Antibody Fv design against a gamma-glutamylcyclotransferase family protein

The starting design is an antibody Fv whose heavy chain (HC) and light chain (LC) both rest on a gamma-glutamylcyclotransferase family protein from an Alphaproteobacteria bacterium. All structures and binding effects here are predicted by computation, and none is measured.

Target sequence: MHNIFVYGTLKRGYPNFDTGMGGTAFVGAYRTVELYPLVIGGPWLSPNLIDEPGVGHQVTGEIFTATDEAVEFLDHFEMTHIAIGYRRVERSFEALDGDTVTTAWVYVRDRENIDGAIEELTDTYPLDQRYIIPSKRPKT

Starting design: VH: EVQLVESGGGLVQPGKSLKLSCEASGFTFSDYSMHWVRQAPGRGLESVAYIYYDSSTIKYADAVKGRFTVSRDNAKNLLFLQMNILKSEDTAMYYCARDLYALDYWGQGTMVTVSS VL: DIQMTQSPSSLPASLGDRVTINCQASQDTFHNVNWYQQKPGKAPKLLIYYASNLADGVPSRFSGSGSGRDSSFTISSLESEDIGSYYCQQLGFSRSTFGPGTKLEIK

A model of the two together, with the target as the first chain:
């Protein structure tokens, strides 16, 4: 079992939760220990946690426990098999309602890999109606 | 235009070796993970091998482990499948395919026939 | 390994029919089921990814659905160019596994 921190469309009540978080169990609400930039960018207006620790904000999200099989699916879903996709890294997180600090895997992006304009966020990715789910993307 | 062109197929005797190539064009090959998929005559599709864009992860079907080696040369836009100790059950059309959300582009295939 | 089954194995149908092909996995696929069309003598072509998303250039008469172990693929109104074999695939769980295929024919 592994801890996974999600901050974007995989959060409970967000567009990709049902597709992506099967085989996982909710643990709680957390935030990053370090500061990170959180941005919306790319052709689908996806949320990106930029791997630049010490810049930006403590980013809020949720931790789940996941089996090896669930992580394997998430790695493909998050495009880790594509050079400009997300990367899975281990970072530290603190519980929003307590004193617990834990490590978890998180999917981050390198800023140079985000195509097009970006929008800086602060500590939280909101439910953003501009996000383009796979079924709404251009067909040709 | 995305194109994948397999080559290197042919008739070989059991126990011999053959090396397949797949030449990619029309996209940044070094950004994409790649698959080899085969299809025996009159049969369905079967996954053979999988390689990450940077070769950091490689996976094989059980039937070919220890006999087949997938590799790539990103500078030359080439994907390879080295097939050793060939058996009659390896007779198939061999396709290379690009992995994005799924296998979104396929080559035309190259036929490998293993027969004495 | 995940085992994938498909039903029916052969499907004769008339032009304009609504046709449905079912696929069943031995384990939960987490919506990571894809559908491919293979016309005689041609390489496979991606139609559906992540259970329900149409690939680029795929007509809207094609659709997919499913979750857990069960998924389905539907052609809302069969056209003559839809003749061929259809394969489901699970991708990203240890490795790729294809279903045995369904041959779609005009009767």
């Amino acid at each position: 079992m592994h801890n996974i921190f999600v901050y974007g469309t995989l959060k409970r009540g967000y567009p990709n939760f049902d597709t992506g978080m099967g085989g996982t169990a909710f643990v709680g609400a957390y935030r990053t220990v370090e500061l990170y930039p959180l941005v919306i960018g790319g052709p689908w207006l996806s949320p990106n946690l930029i791997d630049e620790p010490g810049v930006g904000h403590q980013v809020t999200g949720e931790i789940f426990t996941a089996t090896d099989e669930a992580v394997e699916f998430l790695d493909h879903f998050e495009m880790t098999h594509i050079a400009i996709g997300y990367r899975r890294v281990e970072r530290s997180f603190e519980a929003l309602d307590g004193d617990t600090v834990t490590t978890a895997w998180v999917y981050v992006r390198d800023r140079e890999n985000i195509d097009g304009a970006i929008e800086e966020l602060t500590d939280t990715y909101p439910l953003d109606q501009r996000y383009i789910i796979p079924s709404k993307r251009p067909k040709t | 235009e995305v194109q994948l062109v397999e080559s290197g197929g042919g008739l070989v005797q059991p126990g011999k070796s053959l090396k397949l190539s797949c030449e990619a064009s029309g996209f940044t090959f070094s950004d994409y993970s790649m698959h080899w998929v085969r299809q025996a005559p009159g049969r369905g599709l079967e996954s053979v091998a999988y390689i990450y864009y940077d070769s950091s992860t490689i996976k094989y079907a059980d039937a070919v482990k220890g006999r087949f080696t997938v590799s790539r040369d990103n500078a030359k836009n080439l994907l390879f499948l080295q097939m050793n100790i060939l058996k009659s059950e390896d007779t198939a059309m061999y396709y290379c395919a690009r992995d994005l959300y799924a296998l979104d582009y396929w080559g035309q295939g190259t036929m490998v026939t293993v027969s004495s | 390994d995940i085992q994938m089954t498909q039903s029916p194995s052969s499907l004769p149908a008339s032009l304009g029919d609504r046709v449905t092909i079912n696929c069943q996995a031995s384990q939960d696929t987490f919506h990571n089921v894809n559908w491919y069309q293979q016309k005689p003598g041609k390489a496979p072509k991606l139609l559906i990814y992540y259970a329900s998303n149409l690939a680029d250039g795929v007509p809207s008469r094609f659709s997919g659905s499913g979750s857990g172990r069960d998924s389905s693929f539907t052609i809302s109104s069969l056209e003559s160019e839809d003749i061929g074999s259809y394969y489901c695939q699970q991708l990203g769980f240890s490795r790729s596994t294809f279903g045995p295929g369904t041959k779609l024919e005009i009767k």

Numbering is sequential along each chain. Binder residues carry HC or LC, and all others belong to the target. HC Asp31, HC Ser33 and HC Leu100 hydrogen-bond to the target loop spanning Thr80 to Ala83, while HC Tyr53 lies along it. HC Asp99 bonds to His76 on the adjoining helix. The LC covers that helix from Glu69 to Phe77 and reaches Thr19, Ser135 and Lys139. Each variant is compared with the incumbent, the best design so far.

1. Q: What follows from HC leucine 100 to glutamate, LC histidine 31 to asparagine and LC asparagine 53 to tyrosine? A: The modelled interaction gets weaker, and the starting design stays. HC Glu100 keeps its backbone bond to His81 but gives up Ile82, and LC Asn31 loses Thr19. LC Tyr53 gains a bond to Thr19 and contact with Pro134, perhaps too little to offset putting a charge beside a hydrophobic residue.

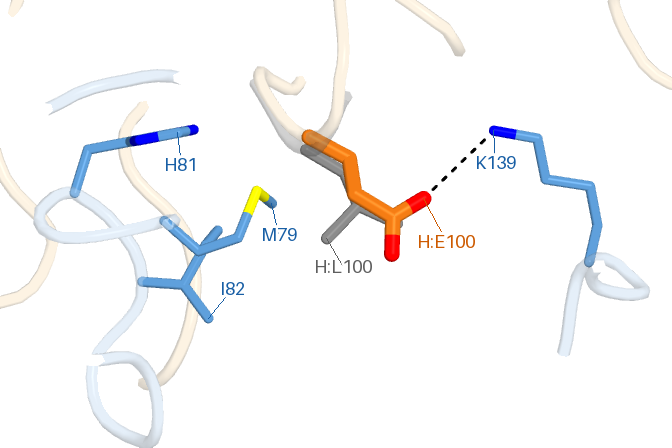
HC leucine 100 to glutamate near His81 and Ile82, with the old side chain gray, the new one orange and target residues blue. Here and below, any dashes link polar atoms that lie close in one sampled model; the text goes by what most predictions agree on, which may be fewer bonds.

2. Q: How does LC glycine 92 to isoleucine fare with LC phenylalanine 93 to isoleucine? A: The pair is expected to help and becomes the incumbent. LC Gly92 only grazes Glu72 and Phe73, whereas LC Ile92 rests against His76. LC position 93 touches Glu69 either way. Filling space beside the helix is the likely benefit, though neither substitution is tested alone.

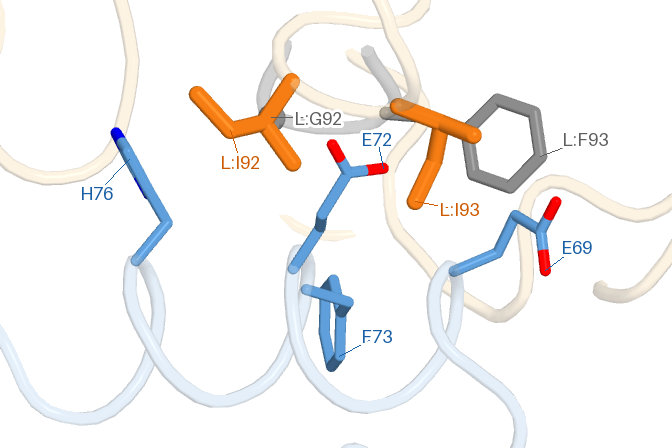
LC glycine 92 and phenylalanine 93 each to isoleucine, beside Glu69, Glu72, Phe73 and His76.

3. Q: What about HC serine 33 to tyrosine, HC tyrosine 53 to glutamine and HC alanine 102 to isoleucine? A: This variant is far inferior by the score and is dropped. It cannot be placed reliably, so only the old contacts offer clues. Small HC Ser33 bonds to His81, HC Tyr53 covers His81 through Ala83, and HC Ala102 brushes His76. Added bulk may crowd these histidines just as the loop loses its aromatic cover.

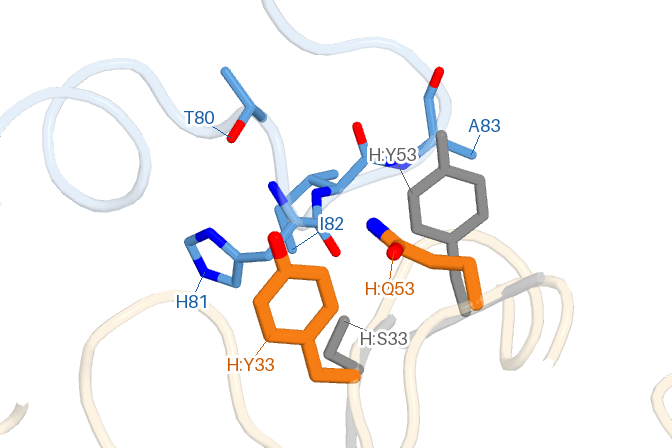
HC tyrosine 53 to glutamine and serine 33 to tyrosine, overlaid on the earlier pose near Thr80 through Ala83.

4. Q: Where do HC leucine 100 to proline, HC tyrosine 101 to tryptophan and LC phenylalanine 30 to tyrosine lead? A: The modelled interface deteriorates sharply, leaving no trustworthy arrangement, and the incumbent stands. Beforehand, HC Leu100 bonds through its backbone to His81, HC Tyr101 meets Met79, Pro134, Arg137 and Lys139, and LC Phe30 nestles against Gly23, Glu69 and Ala70. Proline could distort that backbone, or either larger aromatic could fit poorly.

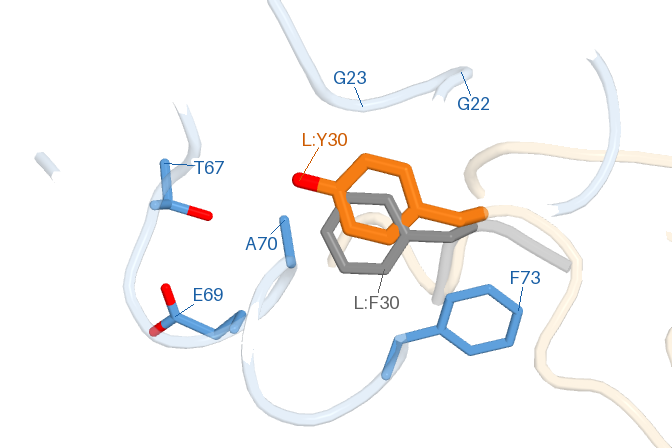
LC phenylalanine 30 to tyrosine, overlaid on the earlier pose near Gly23, Glu69, Ala70 and Phe73.

5. Q: What happens with HC tyrosine 32 to tryptophan, HC aspartate 99 to glutamine and LC leucine 54 to glutamate? A: They are expected to hurt badly and are discarded. The new geometry is uncertain. In the incumbent, HC Tyr32 leans on Ile82, while HC Asp99 bonds to His76 and touches His81. Since LC Leu54 has no lasting target contact, the enlarged HC side chains are the likelier causes.

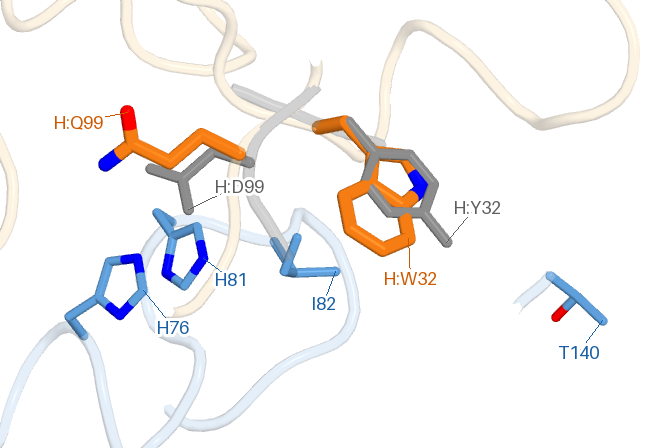
HC aspartate 99 to glutamine and tyrosine 32 to tryptophan, overlaid on the earlier pose near His76, His81 and Ile82.

6. Q: And LC asparagine 32 to glycine with LC isoleucine 93 back to phenylalanine? A: The modelled interface improves, and both are carried forward. Their own contacts do not explain this, since LC position 32 loosens against Phe73 and LC position 93 leaves Glu69. Elsewhere, LC Tyr50 gains a hydrogen bond to His76, and LC Ser94 bonds to Glu72 by side chain instead of backbone. Glycine may give its neighbours room to settle.

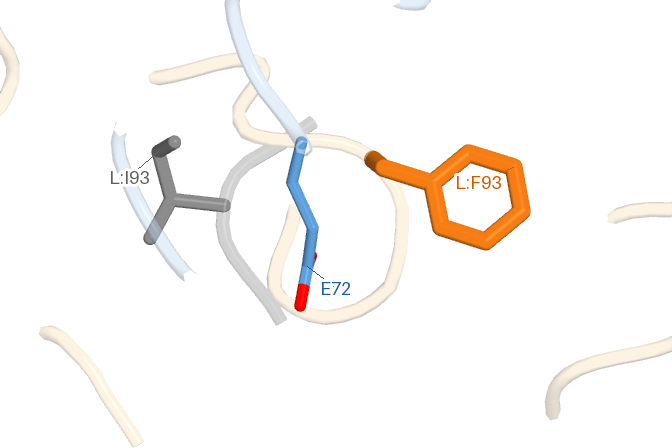
LC isoleucine 93 to phenylalanine near Glu72, with the old binder overlaid on the new pose.

7. Q: What comes of HC tyrosine 52 to arginine, HC tyrosine 53 to phenylalanine and LC asparagine 53 to tyrosine? A: The modelled interaction gets stronger, making this the incumbent. HC Arg52 trades packing on His81 for a bond to the Thr80 backbone, a natural partner for a long hydrogen-bond donor. HC Phe53 covers the same loop without a hydroxyl, and HC Asp99 gains a bond to His81. LC Tyr53 reaches Thr19 and Pro134 as in variant 1, suggesting that its companions caused that earlier setback.

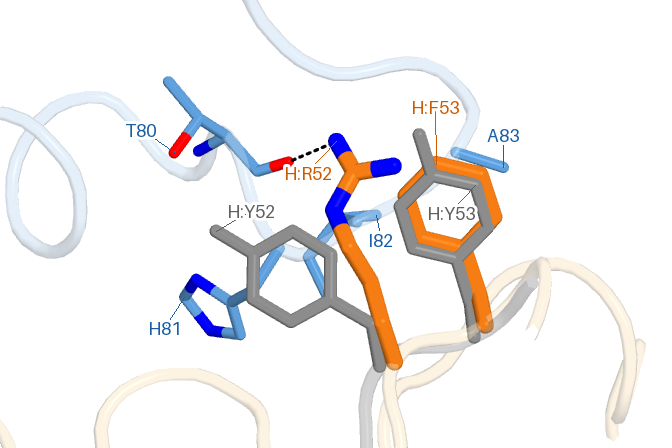
HC tyrosine 53 to phenylalanine and tyrosine 52 to arginine, beside Thr80 through Ala83.

8. Q: How do HC serine 33 to threonine, HC tyrosine 101 to methionine and LC phenylalanine 93 to tyrosine compare? A: The variant is about level by the score, so the incumbent remains. HC Thr33 preserves the bond to the His81 backbone, as another small hydroxyl residue might. HC Met101 keeps Lys139 but loses Met79, and LC Tyr93 loses Phe73. A new bond from LC Asp56 to the Lys139 backbone may compensate.

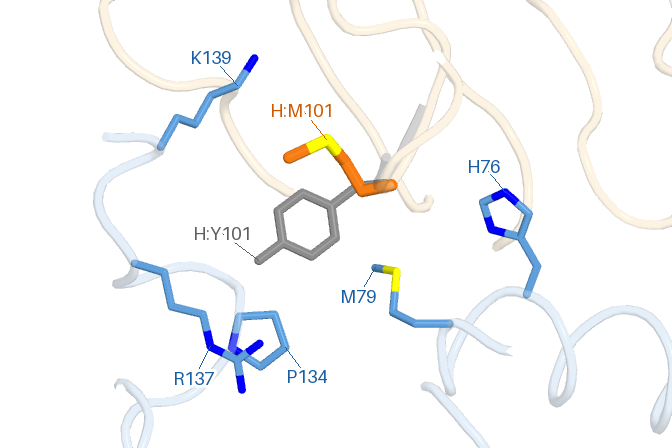
HC tyrosine 101 to methionine, near Met79, Pro134, Arg137 and Lys139.

9. Q: What is the effect of HC tyrosine 105 to phenylalanine with LC isoleucine 92 to asparagine? A: It is expected to hurt, and neither is kept. HC position 105 loses only a faint touch on Thr140. LC Asn92 retains Glu72 and Phe73 but lets go of His76, whose backbone also loses its bond from LC Tyr50. Poorer nonpolar packing may outweigh a new salt bridge between LC Arg95 and Glu72.

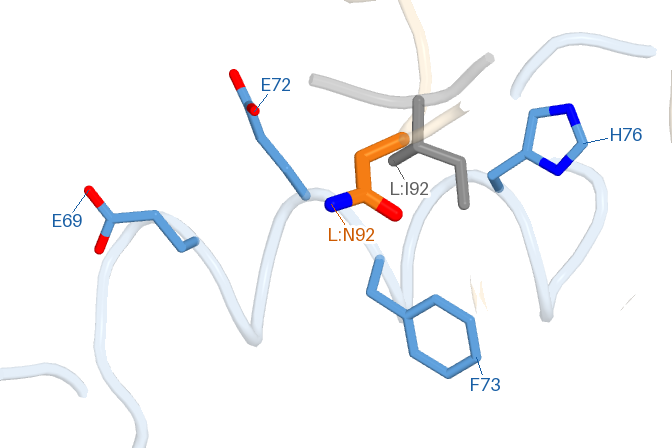
LC isoleucine 92 to asparagine, beside Glu72, Phe73 and His76.

10. Q: What do HC aspartate 99 to tyrosine and LC tyrosine 49 to serine do? A: Together they are inferior by the score, and the incumbent holds. HC Tyr99 still bonds to His76 and touches both histidines, but the bond to His81 disappears. In the framework, LC Tyr49 bonds to Lys139 and the Pro134 backbone. Serine makes neither contact, presumably because it is too short.

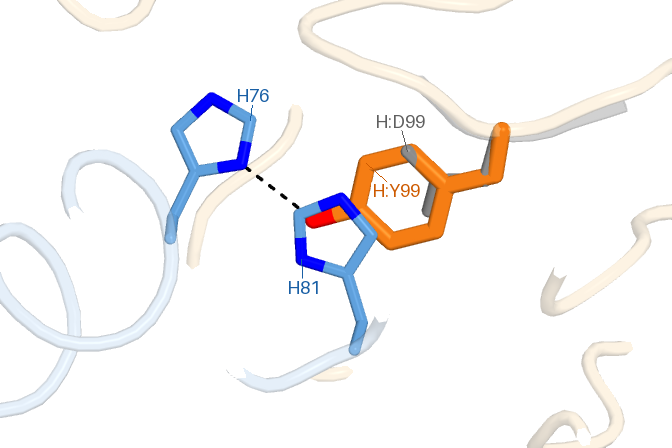
HC aspartate 99 to tyrosine, beside His76 and His81.

11. Q: What if HC phenylalanine 53 to threonine joins HC aspartate 99 to threonine? A: The modelled interaction gets much weaker, and the pair is rejected. No dependable placement emerges. The substitutions remove both the ring covering His81 through Ala83 and the aspartate bonding to His76 and His81. Short, neutral threonine probably cannot fill one or both roles.

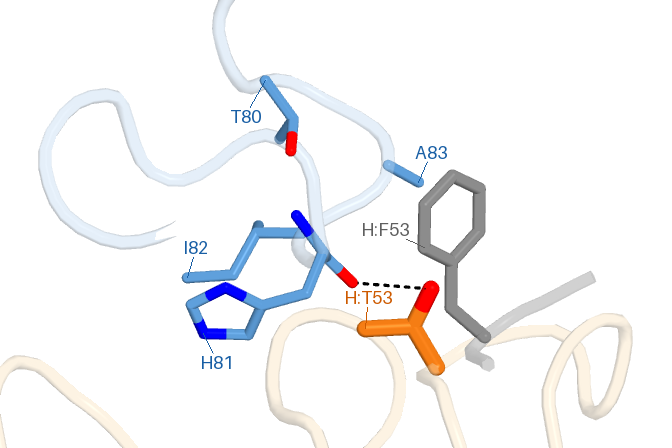
HC phenylalanine 53 to threonine, overlaid on the earlier pose near Thr80 through Ala83.

12. Q: How about HC arginine 52 to tyrosine, HC phenylalanine 53 to leucine and LC tyrosine 50 to threonine? A: By the score this is far inferior, so nothing is adopted. Its position on the target is unresolved. HC Tyr52 served in earlier incumbents, which points suspicion at the lost rings. HC Phe53 covers the target loop, while LC Tyr50 lies against Phe73 and Phe77 and bonds to His76.

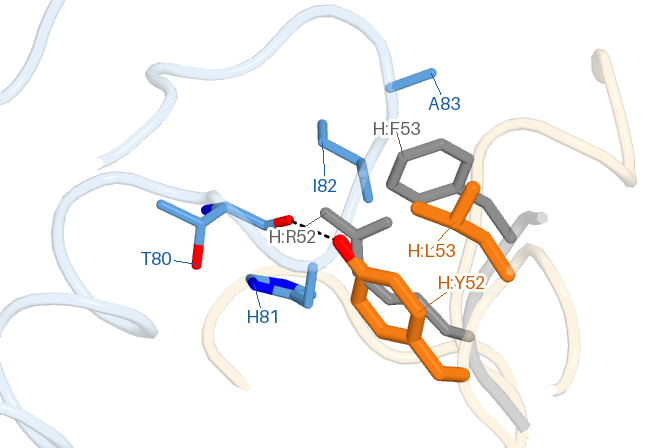
HC phenylalanine 53 to leucine and arginine 52 to tyrosine, overlaid on the earlier pose near Thr80 through Ala83.

13. Q: What results from HC aspartate 31 to serine plus LC tyrosine 49 to threonine? A: The modelled interface deteriorates, and the incumbent is retained. HC Ser31 keeps the backbone bond to Ala83 but not the packing. LC Thr49 loses Pro134 and Lys139, and HC Tyr101 also slips off Lys139. As in variant 10, tyrosine's reach seems useful at LC position 49, although neither variant isolates it.

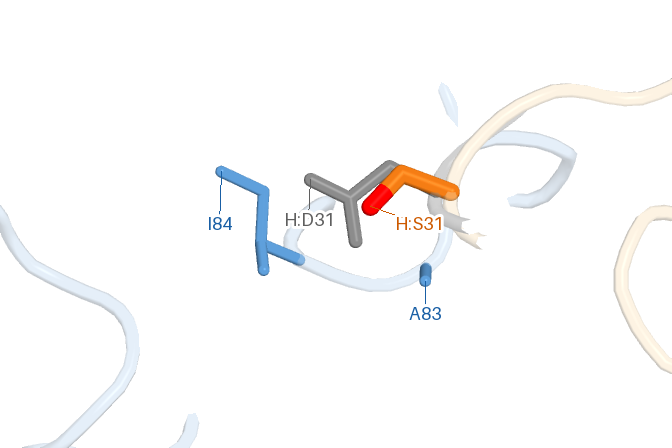
HC aspartate 31 to serine, near Ala83 and Ile84.

14. Q: How does the design respond to HC tyrosine 50 to proline and HC arginine 52 to leucine? A: The modelled interaction gets weaker, and both are set aside. HC Leu52 touches His81, but its side chain cannot bond to the Thr80 backbone. HC Tyr50 only skims His81, so proline may act through loop shape. That would fit the lost bonds from HC Asp99 to His81 and from LC Tyr50 to the His76 backbone.

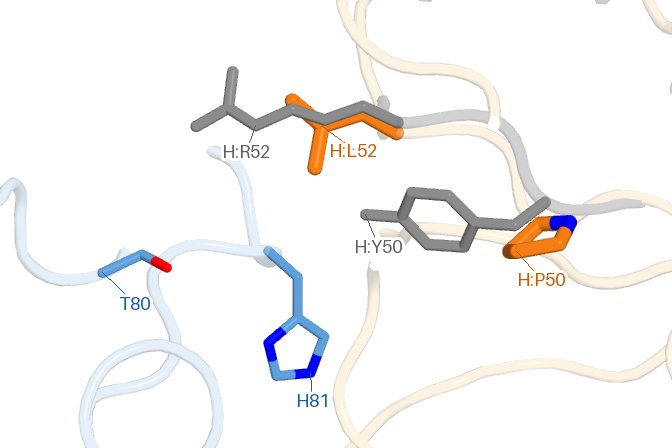
HC arginine 52 to leucine and tyrosine 50 to proline, near Thr80 and His81.

The best design overall is variant 7, far superior to the start by the score and with a confidently predicted interface. It carries HC Arg52, HC Phe53, LC Gly32, LC Tyr53 and LC Ile92.

Final design: VH: EVQLVESGGGLVQPGKSLKLSCEASGFTFSDYSMHWVRQAPGRGLESVAYIRFDSSTIKYADAVKGRFTVSRDNAKNLLFLQMNILKSEDTAMYYCARDLYALDYWGQGTMVTVSS VL: DIQMTQSPSSLPASLGDRVTINCQASQDTFHGVNWYQQKPGKAPKLLIYYASYLADGVPSRFSGSGSGRDSSFTISSLESEDIGSYYCQQLIFSRSTFGPGTKLEIK

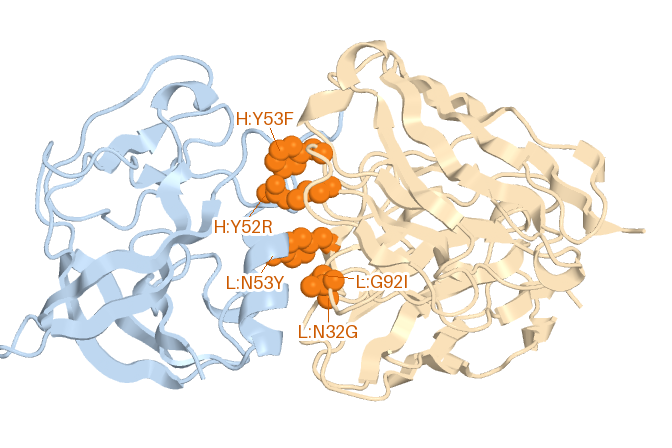
The final complex, with the target pale blue, the binder pale orange and side chains that differ from the start as orange spheres.

What does this target want from a binder? The substitutions come in groups, so preferences at single positions are inferences. Along Thr80 to Ala83, the predictions favor an aromatic ring at HC 53, a long hydrogen-bond donor at HC 52, a small hydroxyl residue at HC 33 and leucine at HC 100, with HC Asp99 linking His76 and His81. Against the helix, they favor hydrophobic LC Ile92, aromatic LC Phe30 and LC Tyr50, and little bulk at LC 32. Tyrosines at LC 49 and LC 53 extend the interface to Pro134, Lys139 and Thr19.

The predictions argue against shrinking the rings at HC 53, LC 49 or LC 50, crowding HC 33 or HC 99, making LC 92 polar, and placing glutamate or proline at HC 100.